Substitutions in a nanobody against a Meloidogyne CUB domain-containing protein

The site on this Meloidogyne CUB domain-containing protein posed a problem of mixed chemistry. Its strands carried nonpolar leucine, isoleucine and methionine side chains alongside basic ones, while its loops and a helical segment added prolines, arginines and acidic residues. A binder, here a nanobody (VHH), therefore faced both surface that favors burial and charges that are costly to remove from water. Nothing described here was measured; all structures and outcomes were predicted.

Target sequence: MKHALEYLTITGTSSEQNELTGTIGNDDFTSREFSSCHWHLQAPQGKLIELEVVRLGSQTSCHEACFYGNVEFKLRADFTRTGIRMCCQSDIPPTGLKLLSETNLVVLSLYTRKGTQTFTLRHRYI

Starting nanobody sequence: EVQLVESGGGVVQPGGSLRLSCVASRITDSIYFMAWYRQTPGNQRDWLATILRRGDTYYADSVKGRFTVSRDNAKNTVYLQMNSLRPEDTALYYCRDMDHMYWGQGTLVTVSS

Structure prediction before any mutation:
Amino acid sequence: MKHALEYLTITGTSSEQNELTGTIGNDDFTSREFSSCHWHLQAPQGKLIELEVVRLGSQTSCHEACFYGNVEFKLRADFTRTGIRMCCQSDIPPTGLKLLSETNLVVLSLYTRKGTQTFTLRHRYI
Amino acid sequence: EVQLVESGGGVVQPGGSLRLSCVASRITDSIYFMAWYRQTPGNQRDWLATILRRGDTYYADSVKGRFTVSRDNAKNTVYLQMNSLRPEDTALYYCRDMDHMYWGQGTLVTVSS
Repeated sequence: MKHALEYLTITGTSSEQNELTGTIGNDDFTSREFSSCHWHLQAPQGKLIELEVVRLGSQTSCHEACFYGNVEFKLRADFTRTGIRMCCQSDIPPTGLKLLSETNLVVLSLYTRKGTQTFTLRHRYI
Repeated sequence: EVQLVESGGGVVQPGGSLRLSCVASRITDSIYFMAWYRQTPGNQRDWLATILRRGDTYYADSVKGRFTVSRDNAKNTVYLQMNSLRPEDTALYYCRDMDHMYWGQGTLVTVSS
């Protein structure tokens, strides 16, 4: 499984949050090319998406340059730009990290070429 | 390609203050996610503070209340105001661009009597 694509409608409001967990790879996985999975998160027109990043990565995926994999958040209106990329739990504050999109659409991507890459986040629109 | 330059390090007595700057160049828009780290010899880099483009801030417990991160998006500059400095704060301080995972070259802070 080299690429996968998911669509998710964001239904939570300012007083309600939903949780999304993504995982790619496994302990024995190794490849020269990245495997990937993508989520297109969509809120109602005119709304923005807030993501609260709770957990990232595994010990195997954590690397200074994210050589083995990462989670990428495309929050800007221009999706041709590189998104924010993280691969280590130490890349987020212990209290969590809240990210806000520029539009009602976020593209979230999970990449690995060695081991497991994972995330847990909460999402809502505002 | 983004280039990050830290400055403002130096020698200061315990209890003193310093303000570090991190200037980003060769960018077309504000960097979304900037962070400060520090490193002592033989150790991994420790996360200190994060600031997002919209101004939200996060701090490590070891520096909360003493350090303040801020930014000037017009100048593509992020600052670290360090107050009530202790000898344990002696380290090489780095800024990091999480949009493209670039590091600056670091600026040295020495806190000693």

Residues were numbered sequentially along each chain, rather than by an antibody convention. Every substitution was in the binder, and each step was applied to, and compared with, the best design so far.

Step 1. F33S replaced a phenylalanine in CDR1, the first of the binder's three recognition loops, that rested against target I84 and L97. The variant was predicted to underperform the starting design and was set aside. No reliable bound arrangement emerged, so the new contacts were unknown. A small, polar serine probably could not cover these two nonpolar strand residues.

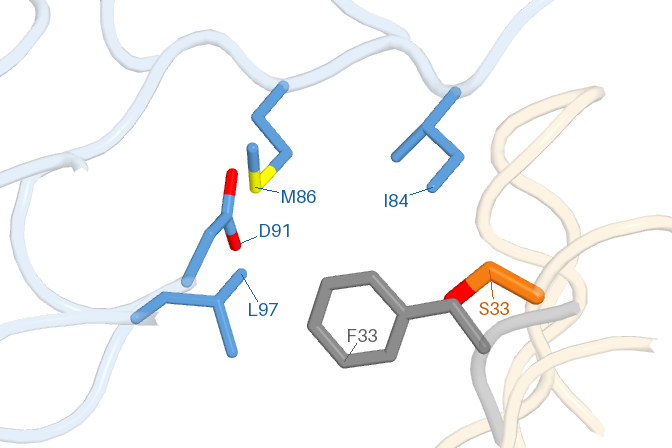
F33S beside target I84, M86, D91 and L97, with the old side chain in gray, the new one in orange and target residues in blue. Here and below, any dashes link polar atoms that lie close in one sampled model; the text counts only contacts that most of the models share.

Step 2. Y58F removed the hydroxyl from a CDR2 tyrosine that touched target P93 and L97 and hydrogen-bonded to the backbone of target K98. With Y58F in place, predicted binding fell, and tyrosine was retained. The variant could not be placed on the target with confidence. Because phenylalanine keeps the ring, loss of the hydrogen bond was the simplest explanation.

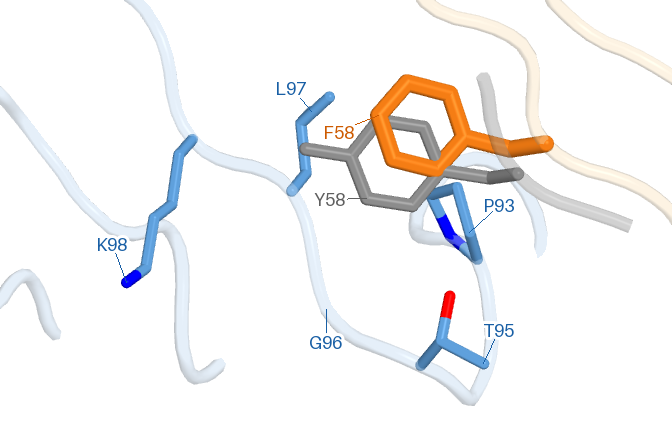
Y58F beside target P93, T95, G96, L97 and K98.

Step 3. M101G removed a CDR3 side chain that lay against target C66 and R85. The result was a loss of predicted affinity, so methionine stayed. The modelled complex was too uncertain to assign contacts. Glycine offers no side chain for packing and makes a loop more flexible, and either effect could have contributed.

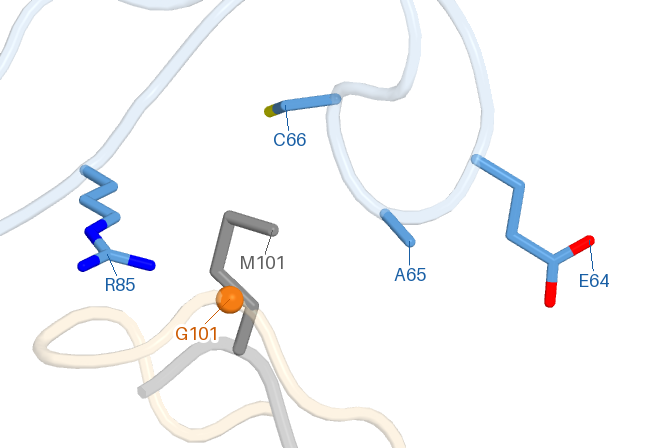
M101G beside target E64, A65, C66 and R85.

Step 4. Y32L replaced a CDR1 tyrosine that contacted target L75 and I84 and hydrogen-bonded to the backbone of target L100. This binder was predicted to perform far below the starting design and was dropped. Its position on the target was unresolved. Leucine is nonpolar but lacks both the hydroxyl and the broad, flat ring, which suggested that hydrophobicity alone was insufficient here.

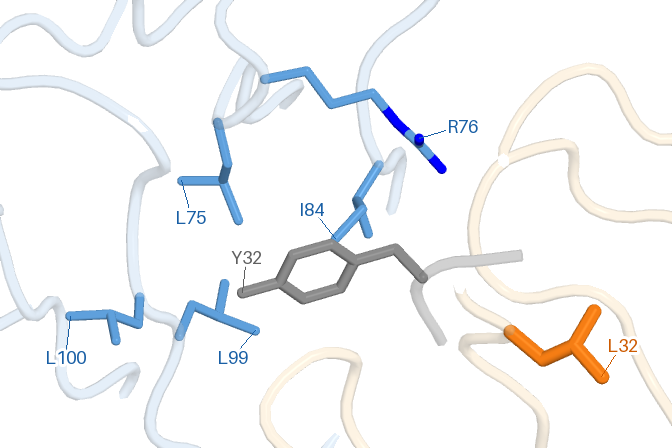
Y32L laid onto the earlier design's pose, with target L75, R76, I84, L99 and L100.

Step 5. Y32L was combined with R96L in CDR3. The tyrosine touched target L75, I84 and L100, while the arginine formed a salt bridge with target D91 and a hydrogen bond to the backbone of target E64. With both substitutions in place, computed binding fell steeply, and neither was kept. Again no dependable complex was obtained. Since Y32L alone had been very damaging, the effect of R96L could not be separated.

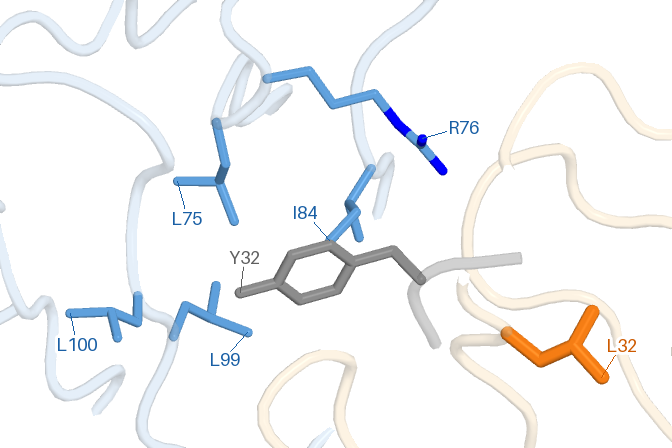
Y32L from the double variant, laid onto the earlier design's pose, with target L75, R76, I84, L99 and L100.

Step 6. S30A changed a CDR1 serine whose backbone hydrogen-bonded to target R76. Predicted affinity was about equal, and the starting design remained the best so far. Alanine preserved the bond, and the backbone of binder D99 gained one to target R85. The tolerance made sense for a main-chain contact, which does not need the serine hydroxyl.

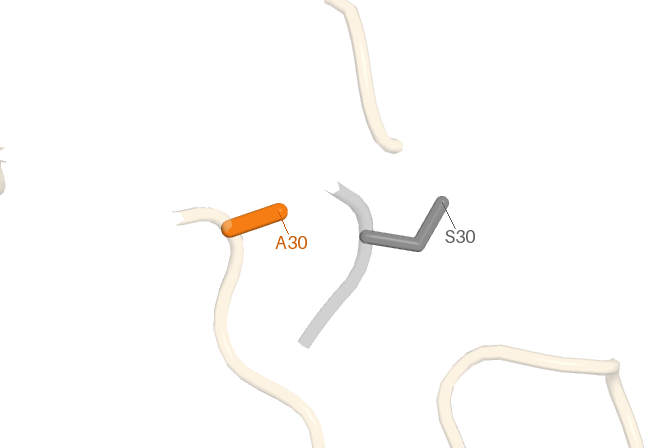
S30A, with no target residue near enough to be drawn.

Step 7. F33L exchanged the ring lying against target I84 and L97 for a branched aliphatic side chain. The variant was predicted to outperform the starting design by a wide margin and became the best design so far. Leucine touched the same two residues, so the contacts alone did not explain the gain. Taken with F33S, the result suggested that this position needed nonpolar bulk and that leucine's shape fitted better than a rigid ring.

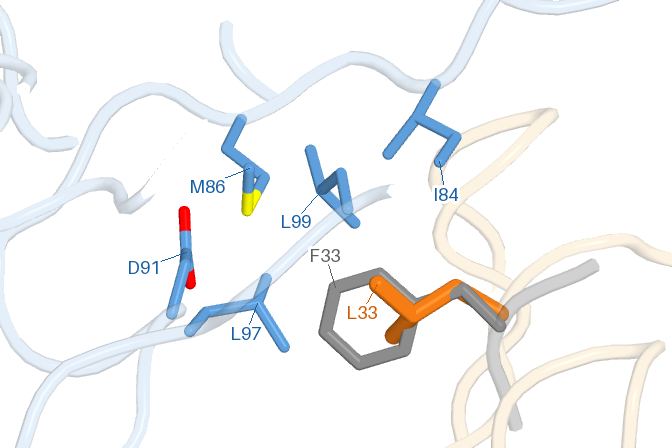
F33L beside target I84, M86, D91, L97 and L99.

Step 8. D29Y and M101E were introduced together. The CDR1 aspartate formed salt bridges with target R76 and R81, and the methionine contacted target C66 and R85. With this pair in place, predicted binding dropped sharply, and both were discarded. Binder Y29 lay against the two arginines without pairing their charges, while E101 touched only target A65. Binder R54 gained contact with target L100, but binder R96 lost its bond to target E64. Lost salt bridges and lost methionine packing were both plausible causes.

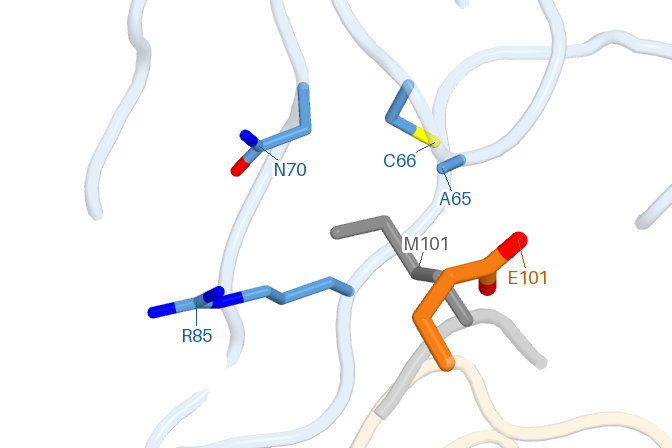
M101E beside target A65, C66, N70 and R85.

Step 9. L52Y enlarged a CDR2 leucine that only grazed target L97, K98 and L99. A large loss of predicted affinity followed, and leucine was kept. The tyrosine packed against target L99 and hydrogen-bonded to the backbone of target K98. Elsewhere, however, binder L33 lost target L97, binder Y58 lost target P93, and binder R45 lost its salt bridge to target E64. The larger ring may have made its own contacts by displacing the rest of the interface.

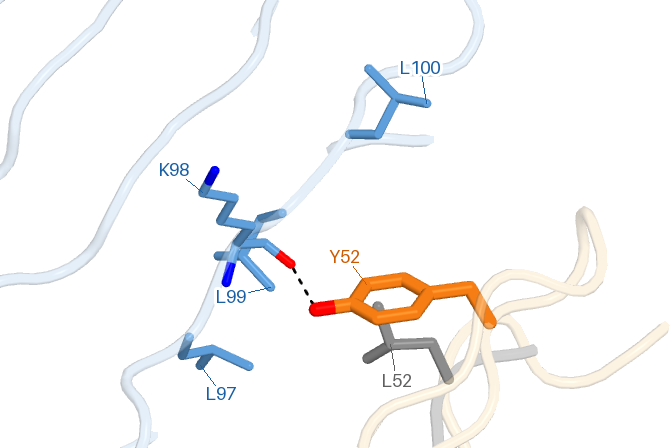
L52Y beside target L97, K98, L99 and L100.

Step 10. Y32R was paired with R53K in CDR2. The tyrosine engaged target L75, I84 and L100, while R53 formed a salt bridge with target E102 but sat near the like charge of target R76. The binder was predicted to fall far short of the best design so far and was not retained. Binder R32 touched target R76 and I84 and hydrogen-bonded to the backbone of target T82, whereas K53 found no lasting partner. A new positive charge beside target R76, the missing ring or the lost salt bridge could each have been responsible.

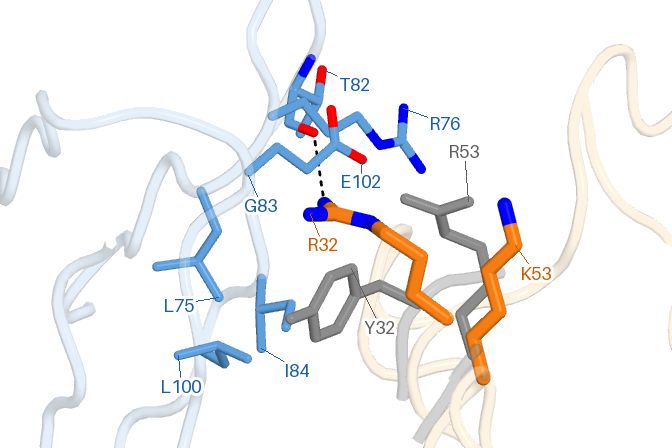
Y32R and R53K beside target L75, R76, T82, G83, I84, L100 and E102.

Step 11. Y32F and R53L altered the same residues, the tyrosine bonded to target L100 and the arginine near target R76 and E102. With both in place, predicted binding rose, and they were carried forward alongside F33L. Binder F32 packed against target L75, R76 and I84 without the hydrogen bond, and L53 only brushed target R76 and E102. Binder L52 settled against target L99, while binder D29 lost its salt bridge to target R76. Keeping a ring while easing charge repulsion offered a plausible explanation, although neither substitution was tested alone.

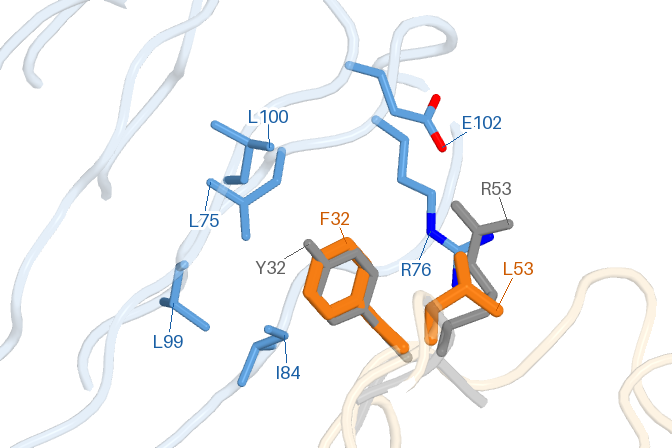
Y32F and R53L beside target L75, R76, I84, L99, L100 and E102.

Step 12. L52I replaced the leucine now resting on target L99 with its isomer. Predicted affinity declined, and leucine stayed. Isoleucine made only marginal contact with target K98 and L99. It branches closer to the backbone and probably reached the strand less well. Together with L52Y, this pointed to a position sensitive to both size and shape.

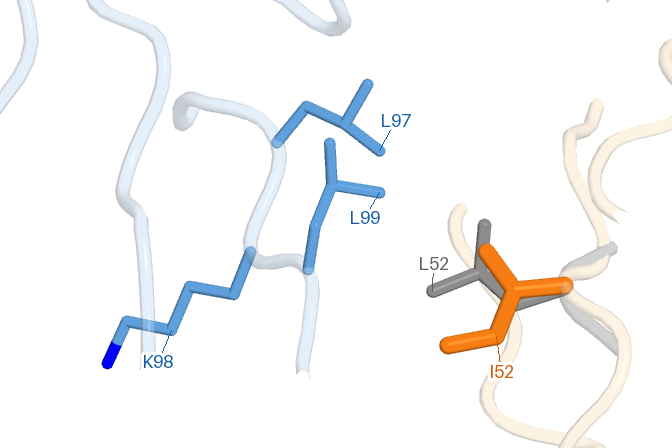
L52I beside target L97, K98 and L99.

Step 13. M98F changed a CDR3 methionine that touched target M86 and D91 and shared a backbone-to-backbone hydrogen bond with target R85. The variant was predicted to outperform the best design so far and replaced it. Phenylalanine preserved all these interactions, and binder L33 gained contact with target M86. The larger, stiffer side chain may have tightened the nonpolar packing around that target methionine.

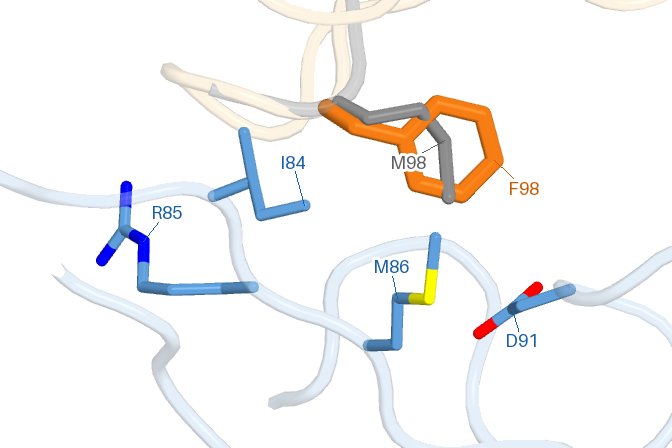
M98F beside target I84, R85, M86 and D91.

Step 14. Y58F recurred in the updated design, where the tyrosine still touched target P93 and L97 and bonded to the backbone of target K98. With phenylalanine in place, modelled binding fell again, so tyrosine remained. Binder F58 kept only target L97, while binder L33 and R54 lost target M86 and L100, respectively. The same outcome in two backgrounds suggested that the hydroxyl anchored the ring and helped seat nearby residues.

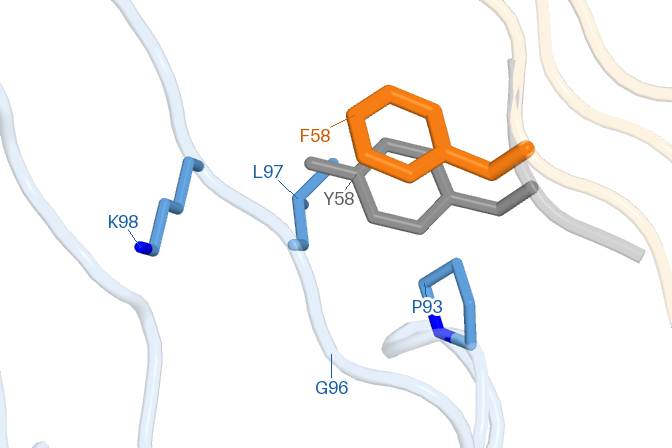
Y58F beside target P93, G96, L97 and K98.

Step 15. H100N replaced a CDR3 histidine that scarcely reached target R85. Predicted affinity was essentially unchanged, and the substitution was not adopted. Asparagine made a similarly faint contact, so neither side chain appeared to contribute much to the interface.

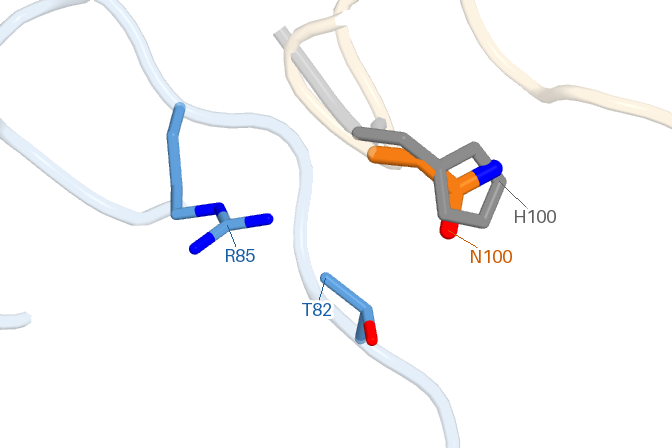
H100N beside target T82 and R85.

Step 16. R96K exchanged the arginine that paired with target D91 and bonded to the backbone of target E64. The binder was predicted to perform like the best design so far, which was retained. Lysine kept the salt bridge but lost the hydrogen bond, and binder Y37 gained one to the backbone of target S90. Positive charge may have been the main requirement, or the new bond may have offset the lost one.

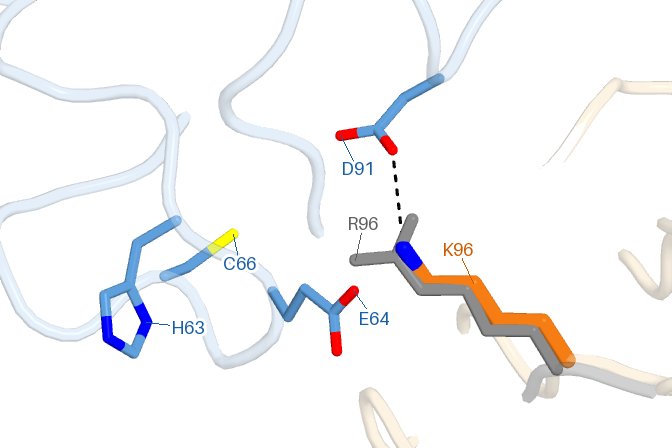
R96K beside target H63, E64, C66 and D91.

Step 17. S30A was repeated, with the serine backbone still bonded to target R76. With alanine in place, predicted binding stayed level, and serine was kept. The hydrogen bond persisted as in step 6, again implying that this position acted through its main chain.

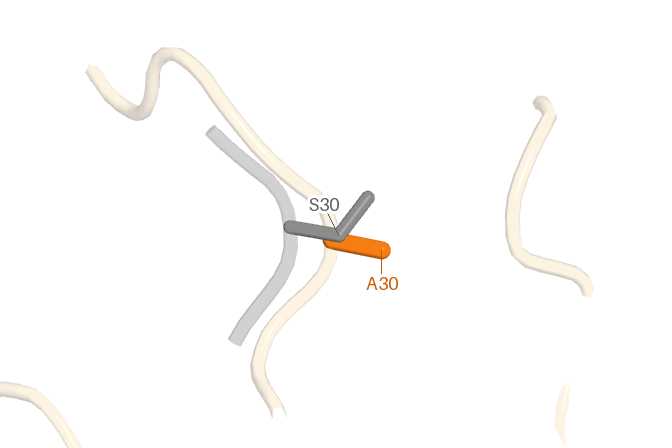
S30A, with no target residue within drawing distance.

The best design overall was that of step 13, carrying Y32F, F33L, R53L and M98F. It was predicted to bind far better than the starting design, and its interface, which again included the salt bridge from binder D29 to target R76, was modelled with confidence.

Final nanobody sequence: EVQLVESGGGVVQPGGSLRLSCVASRITDSIFLMAWYRQTPGNQRDWLATILLRGDTYYADSVKGRFTVSRDNAKNTVYLQMNSLRPEDTALYYCRDFDHMYWGQGTLVTVSS

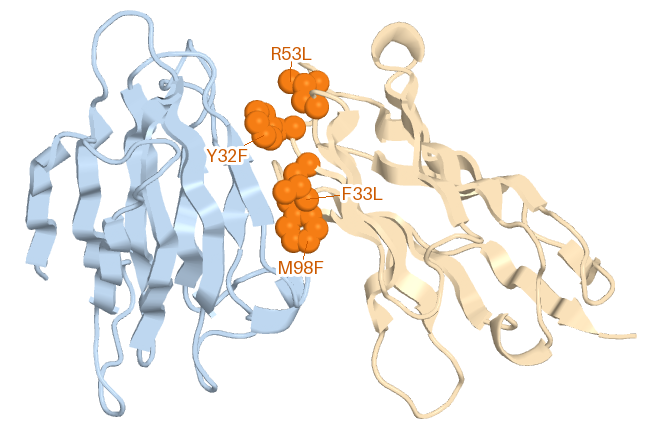
The whole final complex, with the target in pale blue, the binder in pale orange and side chains that differ from the start as orange spheres.

Overall, the predictions favored closely fitted nonpolar side chains over target L75, I84, M86, L97 and L99. On the binder, this meant an aromatic ring at position 32, leucine at 33 and 52, and phenylalanine at 98. They also favored tyrosine at 58, with its bond to the target K98 backbone, and methionine at 101 against target C66 and R85. Leucine at 53 was favored in combination with F32.

Around this core, the favored design paired charges: binder D29 with target R76 and R81, binder D99 with target R76, binder R45 with target E64, and binder R96, for which lysine served about as well, with target D91. Framework W47 covered target P93 and P94 and framework W103 met target E64, though these, like R45 and D99, were never varied. Binder positions 30 and 100 tolerated the substitutions tried. The predictions disfavored serine at 33, glycine at 101, losing the ring at 32 or the hydroxyl at 58, and enlarging or rebranching the leucine at 52. On the weaker evidence of paired substitutions, they also disfavored adding positive charge beside target R76 and removing the acid at binder position 29.